Tuning a minibinder against a bacterial IS200-like transposase

The target is a bacterial transposase IS200-like domain-containing protein.

Target sequence: MREWQSQSHVRWYCKYHIVFVPKYRRRSIYGSLRRQIGGILRELCHQQGVELVEGHAMPDHIHLCLSIPPKYSVANTVGFLKGKSAIRNHRQFLGQKRNFTGLHFWARGYCVSTIGLDEEKIRAYIRDQEVEEQRQEQLRLQGL

Starting binder: MDDLRDYVAVMDAAVRMVASDNPELVELMKELKEAVDKLEEEKAYRLYEEIKEKMKEKYGVVFV

Predicted structure:
Amino acid sequence: MREWQSQSHVRWYCKYHIVFVPKYRRRSIYGSLRRQIGGILRELCHQQGVELVEGHAMPDHIHLCLSIPPKYSVANTVGFLKGKSAIRNHRQFLGQKRNFTGLHFWARGYCVSTIGLDEEKIRAYIRDQEVEEQRQEQLRLQGL
Amino acid sequence: MDDLRDYVAVMDAAVRMVASDNPELVELMKELKEAVDKLEEEKAYRLYEEIKEKMKEKYGVVFV
């Protein structure tokens, strides 16, 4: 999967690192959804005037680095992203509204940090996850 | 306990991403997951709050 990075100059020091996960920590982010969720989240960020600086989709969690204007709250931004993407995910990739448990694609809660995290550790973590996924793909082990 | 499972999942992802080289947090996170699996509710809440405080102090990570 291609990395989700802004091509604009980002000189704002109000970056937020945000993590949220699918309900029940299911490995729900795979296949075409995993390939396209970055574009979905970038479009939603654009609608709110928020910059998606960088993002990574793993099968069981999302990591976003967002630049959020001071006039917007982090909580409202995350709620908007989670709520709207949940609807989009069910309509485009999961098919059935009637089996949709409402807006519960994502687990409650998220974490946020305003301090720059050790990006080398984060990138190593992501590389290790990609290696593990390649091994699982070769074994053809897919959860629901 | 269902709400706690959601928050524990977020916390586990964060610990693995930013604190994997901190053996204290890694062990606490393991104990928390075990407590949740064993339905030890009071222990799980206590561990969750302990990890939450340490993650804020050491990494500036806040769980909401």

All structures and outcomes here are computed rather than measured, so read every effect on binding as a prediction.

Q: Round 1 makes two swaps in the binder's first helix, D6->Y and A9->N. What happens?

A: The pair is predicted to be deleterious, so the starting binder remains the working design. Binder D6 forms a salt bridge with target K23, hydrogen-bonds to the backbone of R108 and touches A107, while binder A9 rests against target R25. Tyrosine would remove that charge and add bulk, but the new complex is too uncertain to show what either replacement does.

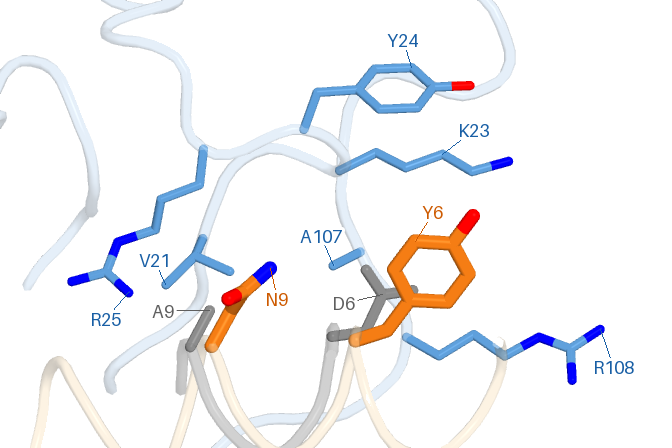
D6->Y and A9->N near target K23, R25, A107 and R108, with old side chains gray, new ones orange and target residues blue. Each close-up shows one of several predicted models, with close polar atoms joined by dashes; the text follows the consensus of the predictions, so the two can differ.

Q: What about A13->V and D21->E, both in the first helix, for round 2?

A: These are expected to enhance affinity, and both enter the working design. Binder A13 only grazes target V19, V21 and R25, whereas valine settles against V19 and H61. Binder E21 gives up the salt bridge that D21 made to target K121, and binder M17 loses touch with V19. Better filling of a nonpolar spot by valine is the likely gain, though neither swap is tested alone.

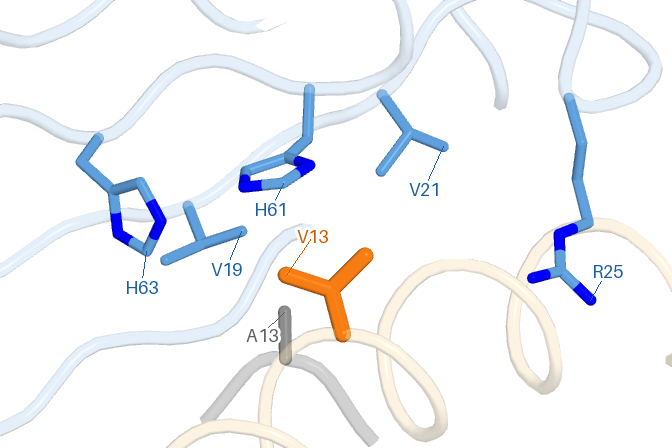
A13->V beside target V19, V21 and H61.

Q: Round 3 tries D2->P and V10->A in the same helix. How does the design fare?

A: It is predicted to bind worse, and the swaps are dropped. Position 2 has no lasting hold on the target with either residue. Binder V10 nestles among target V21, Y110 and C111, but alanine only brushes V21, and binder D3 and D6 also lose contacts with target R108. The lost hydrophobic packing is a plausible cause, although the proline may contribute.

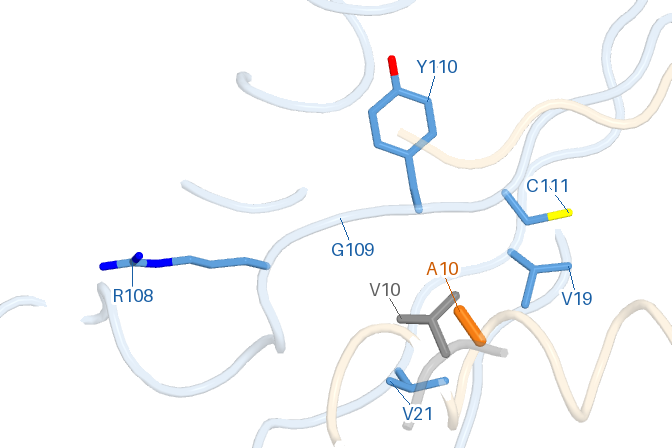
V10->A near target V21, Y110 and C111.

Q: How do the first-helix swaps D6->F and V18->I work out in round 4?

A: They are predicted to destabilize the complex severely and are not kept. Phenylalanine lies against target K23, Y24 and A107, but cannot reproduce the aspartate's salt bridges to K23 and R108 or its hydrogen bond. Position 18 goes from no steady contact to skimming target L117. Both designs with an aromatic residue at 6 fare worse, suggesting that a large ring suits this basic patch poorly, though each carries a second swap.

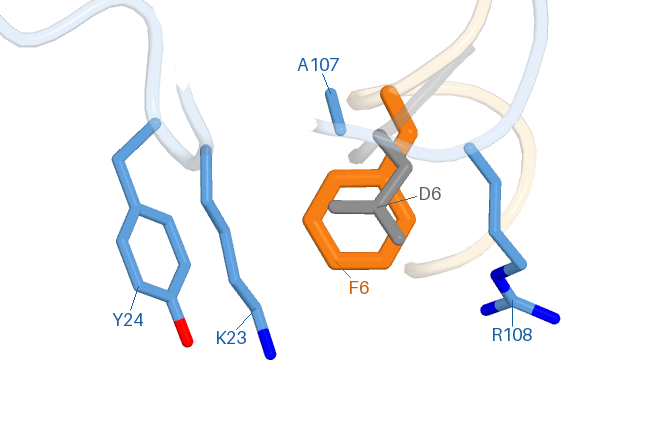
D6->F among target K23, Y24, A107 and R108.

Q: Round 5 pairs D3->E in the first helix with K43->R in the third. What is the effect?

A: The effect is predicted to be neutral, and the working design stands. Either acid at binder position 3 forms a salt bridge with target R108, and neither base at 43 steadily reaches the target. Both swaps preserve charge and contacts.

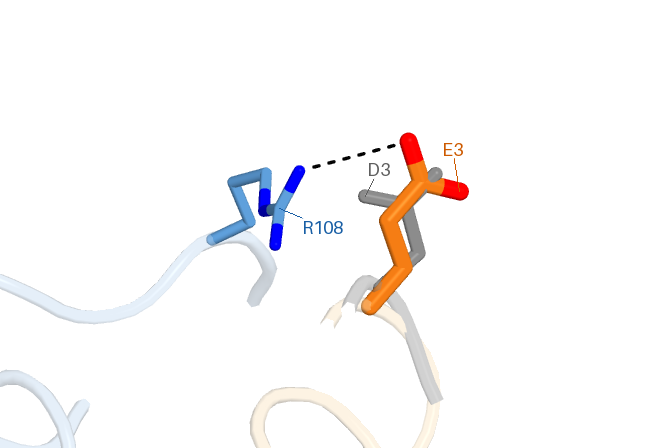
D3->E next to target R108.

Q: And K33->I in the second helix with V62->T in the binder's strand, in round 6?

A: Affinity is expected to stay about the same, so neither is adopted. Binder K33 has only a glancing contact with target R25, which isoleucine loses. Position 62 hydrogen-bonds to target V112 backbone to backbone, a link that threonine makes just as valine does.

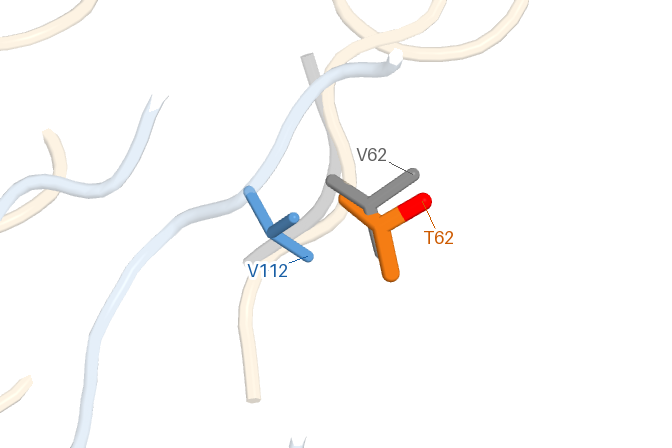
V62->T alongside target V112.

Q: What comes of A9->V and D12->E, in the first helix, in round 7?

A: The design is predicted to bind about as well as before, and the swaps are set aside. Valine extends position 9's contacts from target R25 to V21 and Y24. Glutamate keeps position 12's salt bridge with R25 and also leans against that residue. More contact does not automatically bring a predicted gain.

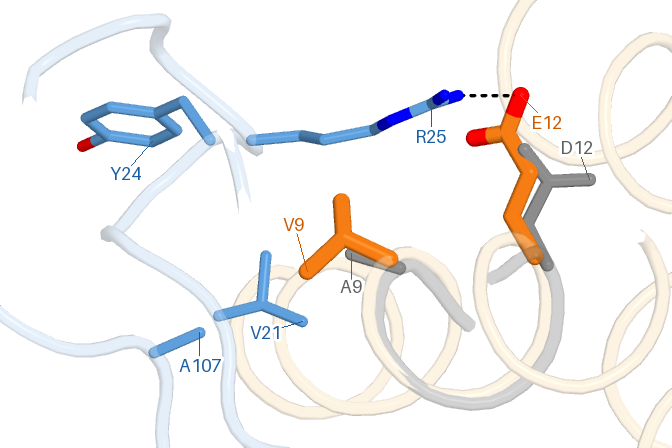
A9->V and D12->E near target V21, Y24 and R25.

Q: Round 8 makes the single swap D3->S near the start of the first helix. Does it matter?

A: It is predicted to be neutral and is not carried forward. Serine loses the salt bridge to target R108 and hardly reaches it. That ion pair therefore seems dispensable, perhaps because water competes well for charges near the end of a helix.

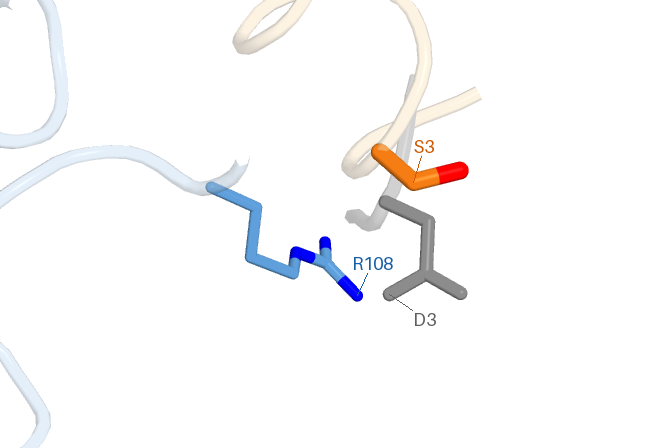
D3->S near target R108.

Q: What does D12->Q do by itself in round 9?

A: This swap is predicted to be beneficial and joins the working design. Binder D12 has just its salt bridge to target R25. Glutamine hydrogen-bonds to R25 and to the backbone of G143, and lies against R25 and L144. Binder R16 also gains hydrogen bonds to target Q136 and the backbone of R135. The amide can both donate and accept hydrogen bonds, which may help it engage the target's C-terminal tail as the similarly sized glutamate did not.

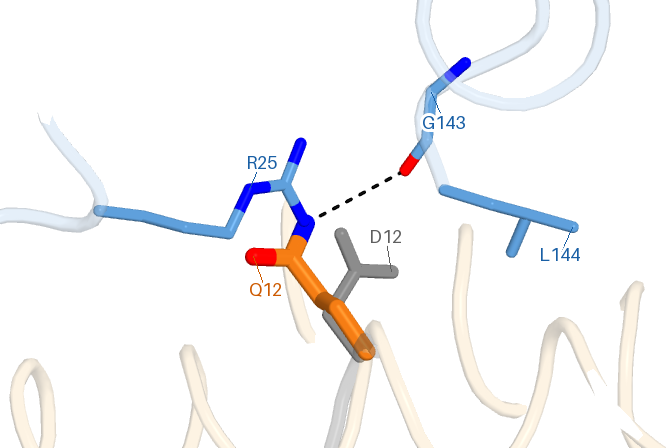
D12->Q with target R25, G143 and L144.

Q: Round 10 returns to the first helix with D6->N and A9->L. What is the result?

A: No real change in affinity is expected, and the working design is retained. Asparagine loses the aspartate's salt bridges and hydrogen bond, only grazing target R108. Leucine adds target Y24 to its contact with R25, and binder V13 and V15 pick up target R25 and L144, while a few other contacts fade. Gains may offset losses, or the charge at 6 may matter less than avoiding a bulky ring.

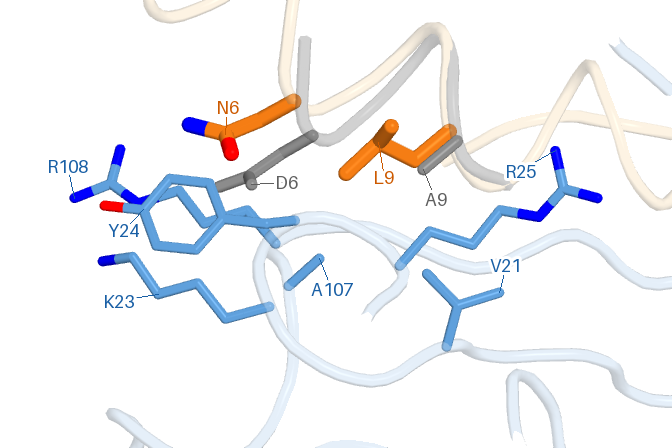
D6->N and A9->L near target K23, Y24, R25 and R108.

Q: Round 11 tries V61->M, in the loop leading into the binder's strand. How does it do?

A: Methionine is predicted to stabilize the complex, and the working design takes it on. Both residues sit against target C111, so the contacts do not explain the gain. A longer, more flexible nonpolar side chain may simply fit that surface more closely.

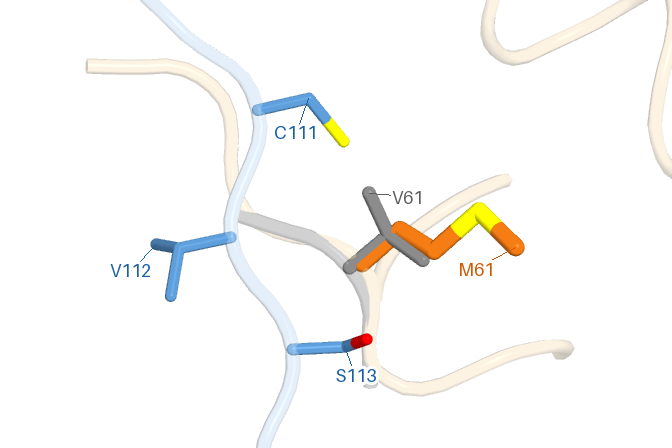
V61->M near target C111, V112 and S113.

Q: What about K58->N in the binder's third helix, in round 12?

A: Predicted binding is essentially unchanged, and lysine stays. Neither residue makes a lasting contact with the target, so removing this charge has little to disturb.

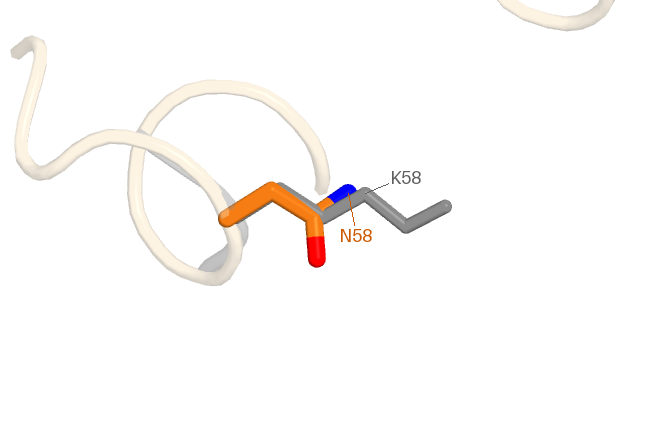
K58->N, with no target residue close enough to be drawn.

Q: Round 13 puts V64->H at the end of the binder's strand. What follows?

A: The swap is predicted to be neutral and is left out. Like valine, histidine rests against target Y110 and pairs with its backbone, although binder R16 loses some contact with target Q136. As at 62, the main chain seems to matter more than the side chain.

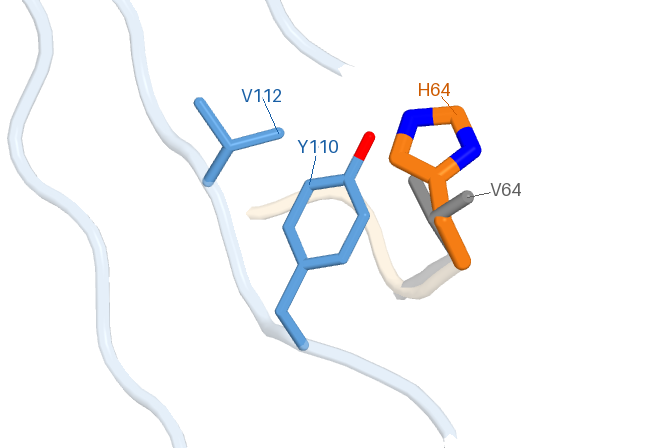
V64->H beside target Y110 and V112.

Q: How do D3->E and Q12->D, both in the first helix, fare in round 14?

A: Together they are expected to reduce affinity, so both are discarded. Binder E3 makes fuller contact with target R108. Aspartate at 12 regains the salt bridge to target R25 but loses G143 and L144, and binder R16 lets go of target D60 and Q136. Since position 3 has tolerated change and this reverses round 9, position 12 is the likelier cause.

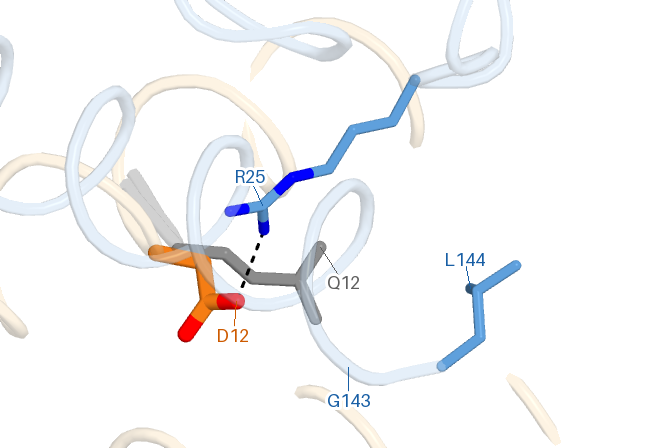
Q12->D near target R25, G143 and L144.

Q: Round 15 reverses a charge in the first helix with R16->E. What happens?

A: The reversal is predicted to be neutral, and arginine remains. Binder R16 forms a salt bridge with target D60, hydrogen-bonds to Q136 and the L144 backbone, and touches L139 and R140, but it sits near the like charge of R25. Glutamate trades all of this for a salt bridge with R25, while binder Q12 loses its hydrogen bonds. Turning repulsion into attraction may balance the losses.

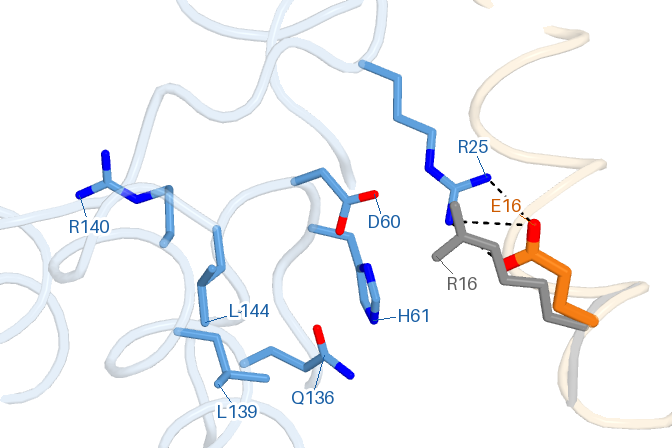
R16->E among target R25, D60, Q136 and L144.

Q: What do the first-helix swaps A9->L and Q12->H bring in round 16?

A: The design is predicted to bind neither better nor worse, and neither swap is kept. Leucine again reaches target Y24 and R25. Histidine preserves the hydrogen bond to R25 and the contact with L144, but not the bond to G143, and binder R16 loses its polar links to target D60 and Q136. Histidine may be a fair substitute for glutamine, unless leucine is masking a cost.

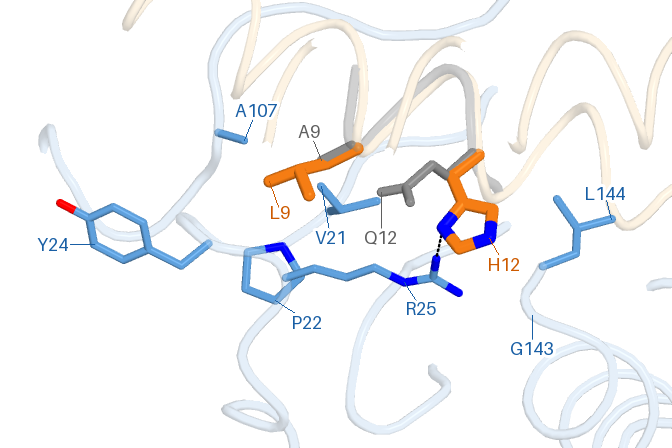
Q12->H and A9->L near target Y24, R25, G143 and L144.

The best design overall comes from round 11 and carries A13->V, D21->E, D12->Q and V61->M. It is predicted to bind far better than the starting binder, with a confidently modelled interface.

Final binder: MDDLRDYVAVMQVAVRMVASENPELVELMKELKEAVDKLEEEKAYRLYEEIKEKMKEKYGMVFV

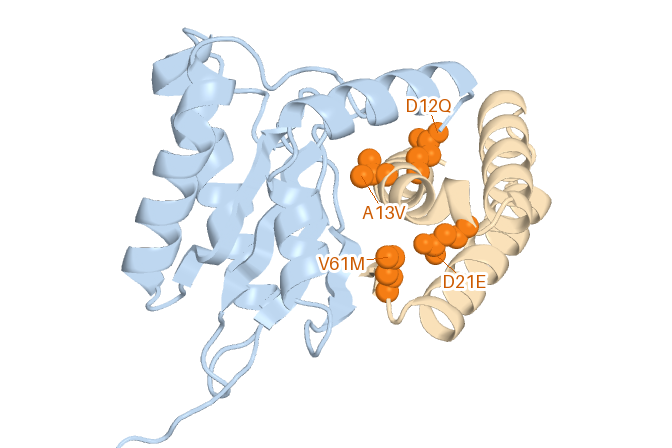
The whole final complex, with the target pale blue, the binder pale orange and side chains that differ from the start as orange spheres.

So what does this target want? The predictions favor a helix with a nonpolar face against the target's strands: binder V10 against Y110 and C111, V13 against V19 and H61, and M17, never varied, against target H17, H63 and Y125. Alongside it they favor methionine at binder 61 over target C111, then a short strand whose positions 62 and 64 pair with the backbone of target V112 and Y110 and tolerate the polar side chains tried.

At binder 12, the predictions favor a neutral hydrogen-bonding residue such as glutamine that reaches both target R25 and L144. At 6, they favor a small polar residue, such as aspartate, facing target K23 and R108. Binder 3 and 16 are more forgiving than their salt bridges suggest, and extra nonpolar bulk at 9 brings no clear gain. The things to avoid appear to be aspartate at 12 and, on the evidence of paired swaps, an aromatic ring at 6 or shrinking V10 to alanine.